# Substitutions in a helical minibinder against a Methanomicrobiales transposase family protein

Target sequence, possibly a single domain of the protein: MRPVKVPPMLQTLVQVGLSAVEGREFSMLDSCPHCGGEVSGYDRKVRKFVTLIEGGSARDIHVVVRRFRCSRCGAIVPARAPFYPGTRMGSPVVDLCIVLSRSLTPGKTVALMRALGIAVDRGTVRNLRARDSGEIPTTEMFGTVLPQSMVSLLLAAFRNL

Starting binder, 63 residues: QISRKTYRILEEIAKEFIKEIYEILEENEDVEDEEEKEEVLEEVAEKIRNKEDFKIFVRMVIQ

Predicted complex (target, then binder):
Amino acid sequence: MRPVKVPPMLQTLVQVGLSAVEGREFSMLDSCPHCGGEVSGYDRKVRKFVTLIEGGSARDIHVVVRRFRCSRCGAIVPARAPFYPGTRMGSPVVDLCIVLSRSLTPGKTVALMRALGIAVDRGTVRNLRARDSGEIPTTEMFGTVLPQSMVSLLLAAFRNL
Amino acid sequence: QISRKTYRILEEIAKEFIKEIYEILEENEDVEDEEEKEEVLEEVAEKIRNKEDFKIFVRMVIQ
Repeated sequence: MRPVKVPPMLQTLVQVGLSAVEGREFSMLDSCPHCGGEVSGYDRKVRKFVTLIEGGSARDIHVVVRRFRCSRCGAIVPARAPFYPGTRMGSPVVDLCIVLSRSLTPGKTVALMRALGIAVDRGTVRNLRARDSGEIPTTEMFGTVLPQSMVSLLLAAFRNL
Repeated sequence: QISRKTYRILEEIAKEFIKEIYEILEENEDVEDEEEKEEVLEEVAEKIRNKEDFKIFVRMVIQ
């Protein structure tokens, strides 16, 4: 089987952009999403955003998500952060996986993600493909259909390096 | 308004793109077969299309 190739420019943009996410803190929450009550700081949770492949080695990229306690209902709620419920990767990475899997088999989706330097297994692709996610905006760059969420992440990363 | 680090990384990507085109042309400078010449030109055209997408990305970063 031949390895899937991507333009080196796209590979570099994706790697630099996703690497720049490391250690980013998400701390915005205006009020309790359940009841509208006032919130106060509770703790901080480390979450894996993506696993990158560099030179054959895997490296996890993590972010920090603050959690808050609602003074009215007592709920512990997280800050707004780029994660879908029930997933173990950042939402732009999930979006990429879903978008690519629309036109590729799970195996080819894994191969293309790996060519971009993103580690994902075939079972994860199947599970994400089965989610009801229907409205992921996309654009095409370098002959590759990318979710807008990934493009926005890359732009933010490069604006802030 | 972009950082020096961002500028340097974007510049390095642009330099690598130019190097790729020169390498293709150098590797094929002695090609005489018309079919092979067309294949070389198509490969260069593909790299040029990627350059246009890169320019768009750079404009969006700068804005």

The target site is largely hydrophobic. One helical stretch supplies Pro8, Met9, Thr12, Leu13 and Val16, and another supplies Leu154, Leu155, Phe158 and Arg159. Strand residue Met141 and loop residues Pro7, Phe142, Gly143 and Leu161 complete the surface, which the binder meets with two helices.

All structures and binding outcomes here are computed, and none has been checked by experiment. Each candidate is made from, and compared with, the working design, meaning the best sequence so far.

## Asn50His, Phe57Met and Val61Asp

Computed binding goes down sharply. In the starting design, these helix 2 residues cover target Pro7 and Phe142 (Asn50), a hydrophobic patch around Leu154 (Phe57), and Phe158 and Arg159 (Val61). The candidate cannot be placed reliably, and the effects of its substitutions are not separable.

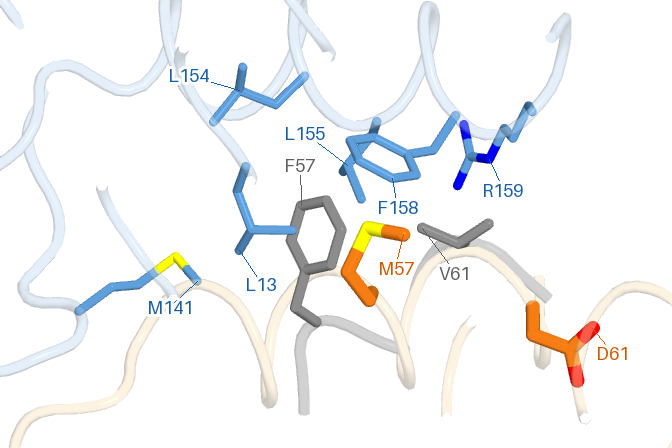
Phe57Met and Val61Asp overlaid on the earlier pose, with old side chains gray, new ones orange, and target residues including Leu154 and Phe158 blue. In every panel, a dashed line is a polar contact in that particular model; the text counts only contacts that most of the models share.

## Val61Asp

This substitution alone scores far below the working design, with no dependable pose. Val61 lies against target Phe158 and Arg159, and the cost of burying a carboxylate probably outweighs any attraction to the arginine.

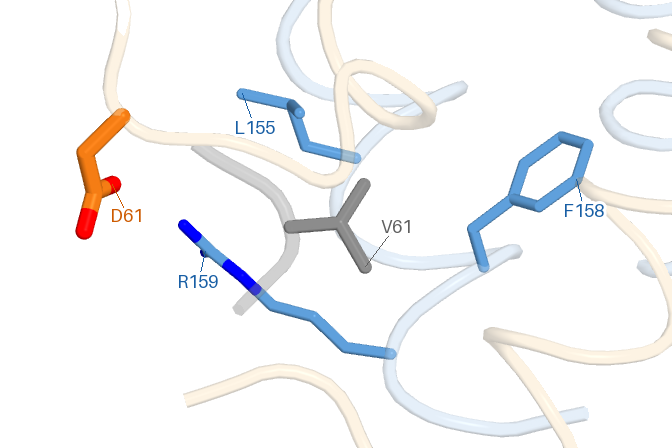
Val61Asp overlaid on the earlier pose, near target Leu155, Phe158 and Arg159.

## Phe57Val

The candidate is predicted to bind much more weakly. The Phe57 ring reaches target Leu13, Met141, Leu154, Leu155 and Phe158. Valine, though hydrophobic, is probably too short to fill that space, and no convincing complex emerges.

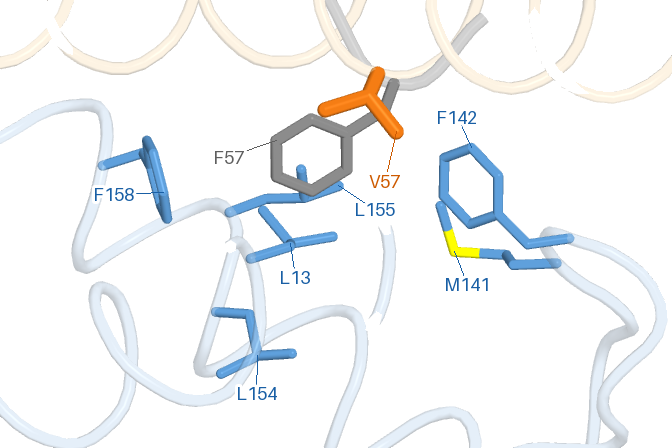
Phe57Val among target Leu13, Met141, Leu154, Leu155 and Phe158.

## Phe17Gln

Computed binding goes up sharply, and this candidate becomes the working design. On helix 1, glutamine rests against target Met9 as phenylalanine does. Elsewhere, binder Met60 gains contact with target Met141, while Val61 stops packing against target Arg159 but keeps its backbone hydrogen bond. A flexible polar side chain may suit this position better than a ring, although the contacts do not explain so large a gain.

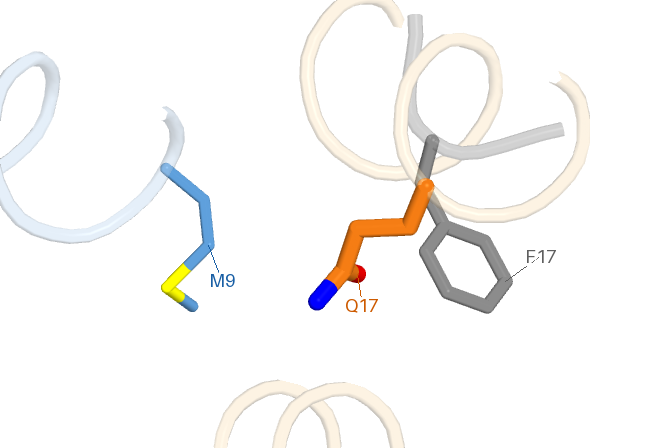
Phe17Gln beside target Met9.

## Asn50Asp

The candidate scores below the working design. Residue 50 trades its contact with target Phe142 for one with Pro7. Since the two side chains are similar in shape, the new charge may be what disfavors the aromatic neighbor.

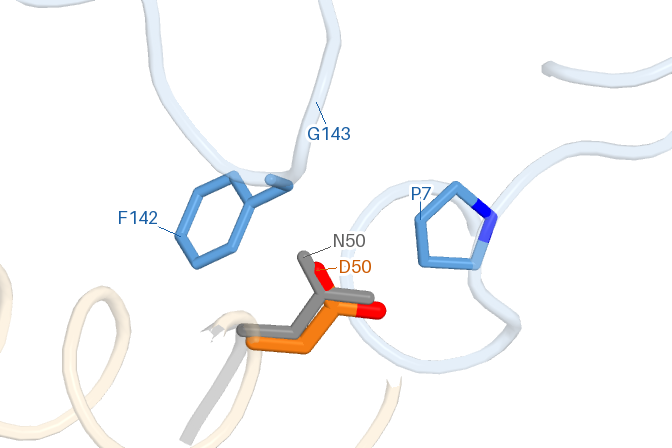
Asn50Asp near target Pro7, Phe142 and Gly143.

## Thr6Val

Much weaker binding is predicted. Thr6, on helix 1, touches target Phe158 and hydrogen bonds to its backbone. Valine is about the same size but has no hydroxyl, so losing that bond is a likely reason why the binder finds no clear position.

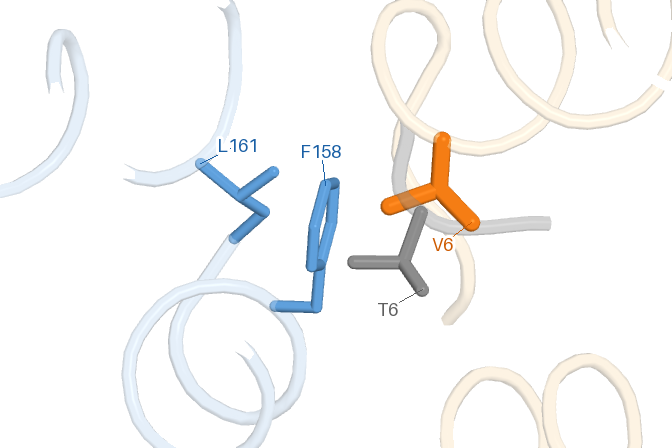
Thr6Val beside target Phe158 and Leu161.

## Ser3Leu, Glu20Asp and Asn50Gly

Together these score far below the working design. Loop residue 3 and helix 1 residue 20 lose their faint contacts with target Leu161 and Pro8, and Gly50 only grazes target Met9 and Phe142. Binder Ile9 also shifts from target Phe158 to Leu161. Glycine may loosen helix 2, but its share is unknown.

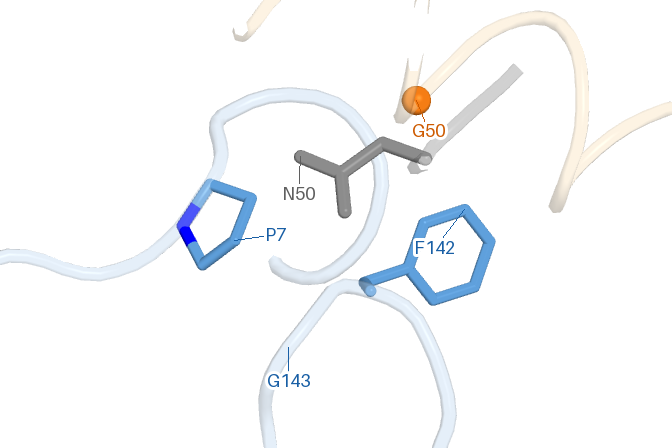
Asn50Gly near target Pro7, Phe142 and Gly143.

## Ser3Thr, Ile13Tyr and Asn50His

Computed binding falls steeply. Thr3 meets target Leu161, His50 adds target Pro7, and Tyr13 on helix 1 hydrogen bonds to the backbone of target Pro8 and Met9. However, binder residues 13, 9 and 53 lose target Leu13, Phe158 and Met141, respectively. The new contacts apparently cannot replace that packing.

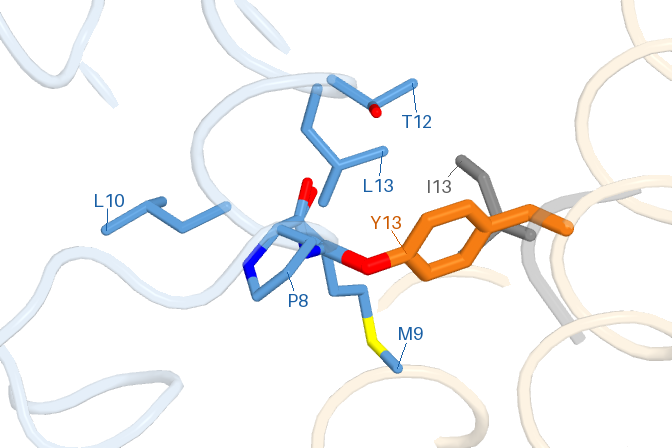
Ile13Tyr among target Pro8, Met9, Thr12 and Leu13.

## Thr6Trp, Ile9Phe and Asn50Leu

This combination is predicted to bind far more weakly, and its placement is uncertain. Large rings at positions 6 and 9 could crowd target Phe158, and tryptophan also removes the hydroxyl. Leucine's effect beside target Phe142 cannot be isolated.

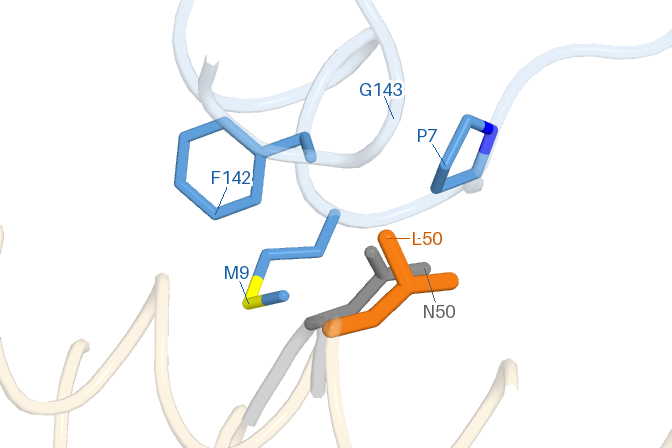
Asn50Leu near target Pro7, Met9 and Phe142.

## Lys51Glu

The charge reversal scores far below the working design and yields no trustworthy pose. Lys51, on helix 2, has no lasting contact with the target, so the contacts do not explain the result.

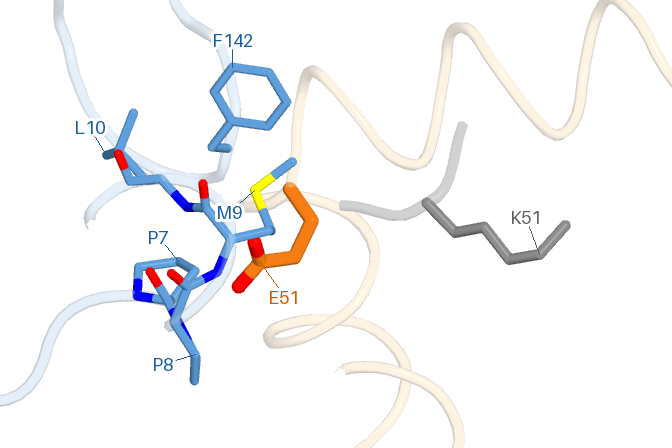
Lys51Glu overlaid on the earlier pose, with target Pro7, Met9 and Phe142.

## Ile13Val, Gln17Ala and Val61Ser

A large drop in computed binding follows, leaving the pose unresolved. All three side chains shrink, which plausibly thins the packing against target Thr12 and Leu13 (Ile13), Met9 (Gln17) and Phe158 (Val61).

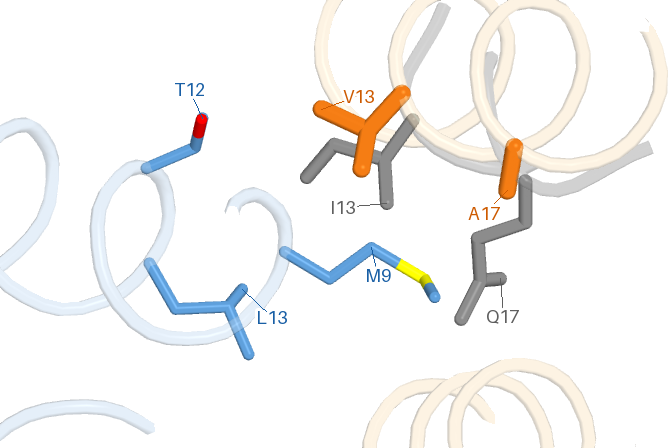
Ile13Val and Gln17Ala beside target Met9, Thr12 and Leu13.

## Ile9Thr

The candidate is expected to bind much more weakly and has no settled position. Ile9 presses against target Phe158. Threonine keeps the branched shape but is shorter and more polar, suggesting that this ring needs a substantial nonpolar partner.

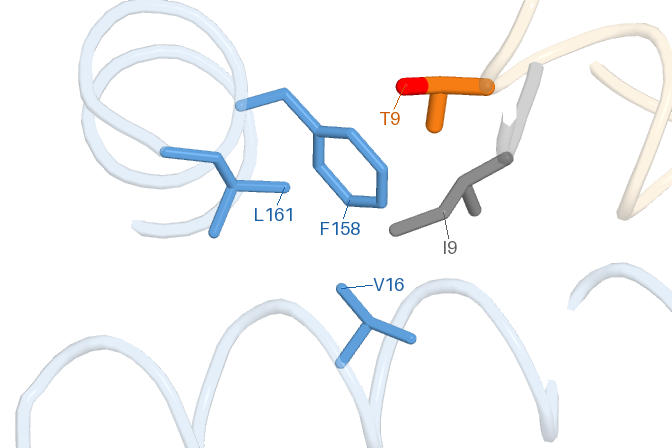
Ile9Thr overlaid on the earlier pose, near target Val16, Phe158 and Leu161.

## Lys5Gln

Computed binding is essentially unchanged, and the working design keeps lysine. On helix 1, Lys5 only brushes target Leu161, whereas glutamine packs against it. Closer contact with this loop residue seems to add little.

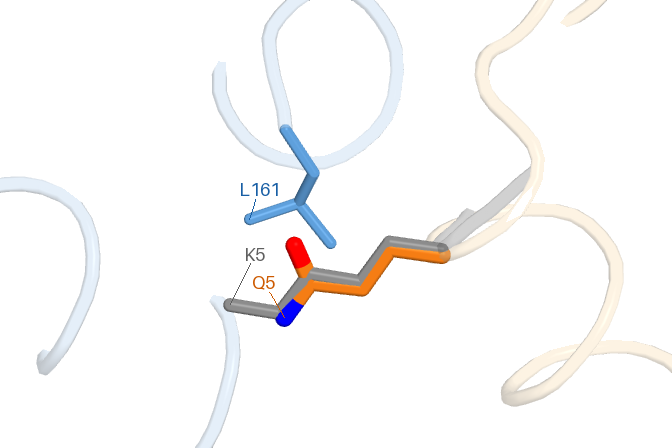
Lys5Gln beside target Leu161.

## Asp53Ile, Phe54Tyr and Val61Met

These helix 2 substitutions score far below the working design, without a reliable complex. Asp53 lies against target Met141 and Phe142 and hydrogen bonds to the Phe142 backbone, which an isoleucine side chain cannot do. Tyrosine adds a hydroxyl near target Met9, and methionine adds length near target Phe158. Any of these could contribute.

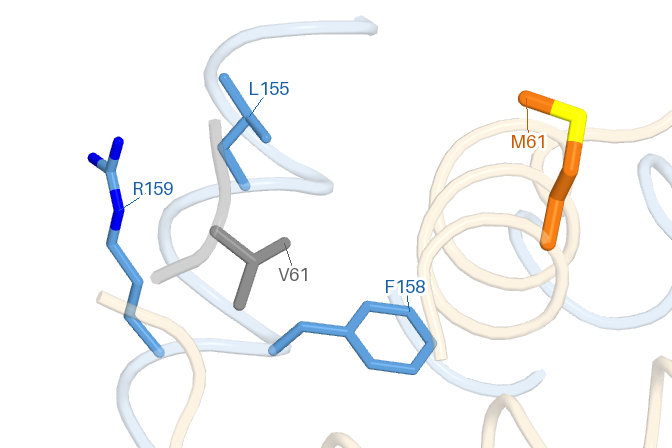
Val61Met overlaid on the earlier pose, near target Leu155, Phe158 and Arg159.

## Leu10Gln, Asp53Asn and Val61Ala

Computed binding goes far down, and no firm pose results. Binder Leu10, on helix 1, and Val61 both touch target Phe158, so a polar replacement and a smaller one probably uncover its ring. Asparagine can still hydrogen bond, and its own effect is unknown.

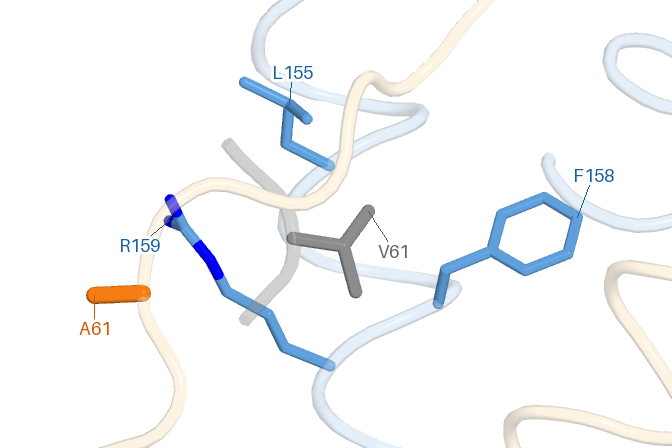
Val61Ala overlaid on the earlier pose, near target Leu155, Phe158 and Arg159.

## Ile9Thr, Asp53Met and Phe57Tyr

Binding is predicted to be far weaker, with the geometry undetermined. Ile9Thr already causes a large drop alone. Methionine may also forfeit the hydrogen bond to target Phe142, and tyrosine may bury a hydroxyl among the target's leucines.

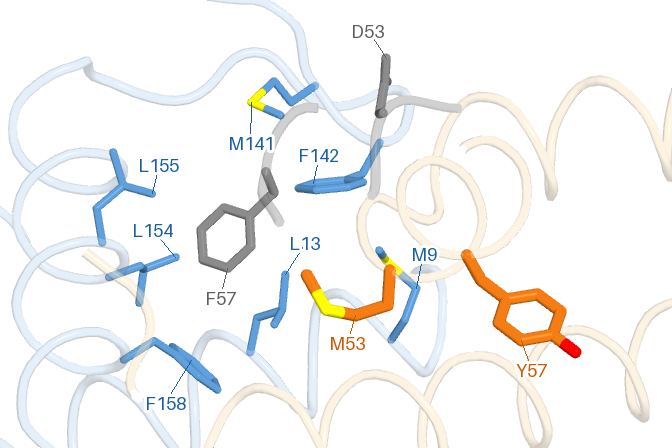
Phe57Tyr and Asp53Met overlaid on the earlier pose, among target Leu13, Met141, Phe142 and Phe158.

## Lys5Glu, Asp53Glu and Met60Arg

The candidate scores far below the working design. Glu53 preserves the aspartate's contacts, while Glu5 loses its light touch on target Leu161. On helix 2, Arg60 keeps target Leu155 and the backbone hydrogen bond to target Arg159 but gives up Met141, which binder Phe57 picks up. Ile9 loses target Phe158. A charge on the hydrophobic patch is one possible cause.

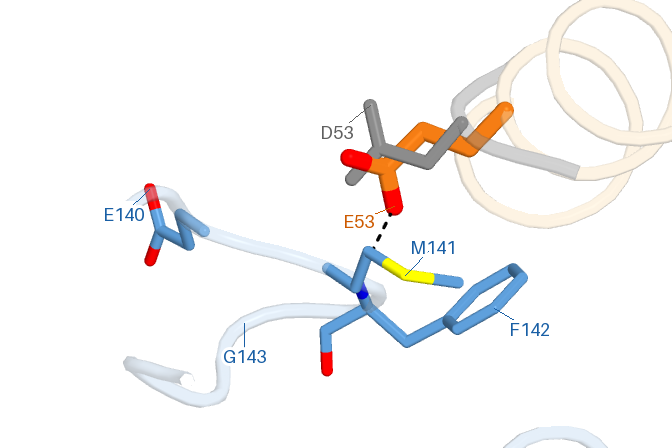
Asp53Glu beside target Glu140, Met141, Phe142 and Gly143.

## Thr6Ser, Tyr7Gln and Glu43Asp

This candidate is predicted to bind more tightly and becomes the working design. Ser6 retains both the packing and the hydrogen bond with target Phe158, consistent with the hydroxyl mattering more than threonine's methyl group. Positions 7 (helix 1) and 43 (helix 2) make no persistent target contact before or after. The contacts leave the gain unexplained, and no single substitution can be credited.

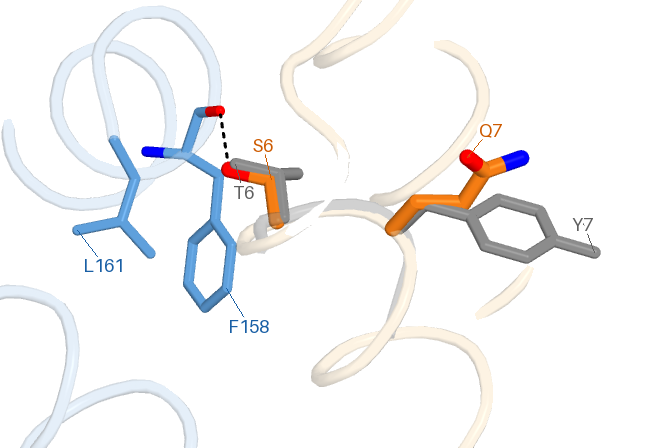
Thr6Ser and Tyr7Gln with target Phe158 and Leu161.

## The final design and what the predictions favor

The best design overall carries Thr6Ser, Tyr7Gln, Phe17Gln and Glu43Asp. It scores far above the start, with a confidently modelled interface.

Final sequence: QISRKSQRILEEIAKEQIKEIYEILEENEDVEDEEEKEEVLEDVAEKIRNKEDFKIFVRMVIQ

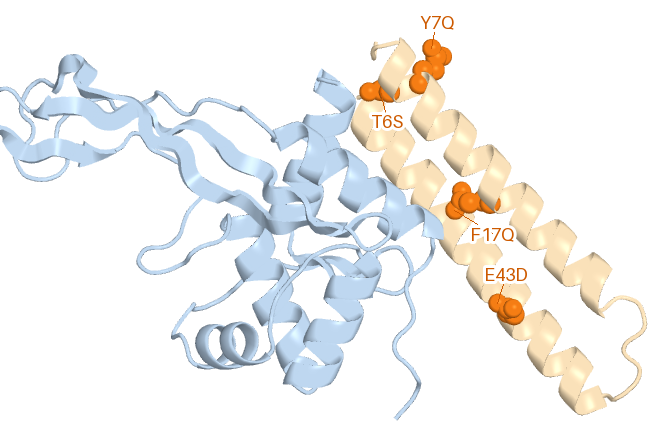
The final complex, with the target pale blue, the binder pale orange, and side chains that differ from the start as orange spheres.

The predictions favor a hydrophobic face in which binder Ile9, Leu10, Phe57 and Val61 surround target Phe158. Single substitutions support a large ring at 57 and nonpolar side chains at 9 and 61. Binder Ile13, Phe54 and Met60 extend this face over target Leu13, Met9 and Leu155, although they, like Leu10, are varied only in combinations.

Around that core, the favored polar groups are a small hydroxyl at 6 and, less certainly, aspartate at 53, each bonded to the target backbone. Glutamine is preferred to phenylalanine at 17, and asparagine to aspartate at 50. The predictions argue against shrinking core side chains, putting charge or polarity on the hydrophobic face, trading packing for extra hydrogen bonds, and reversing the charge of binder Lys51.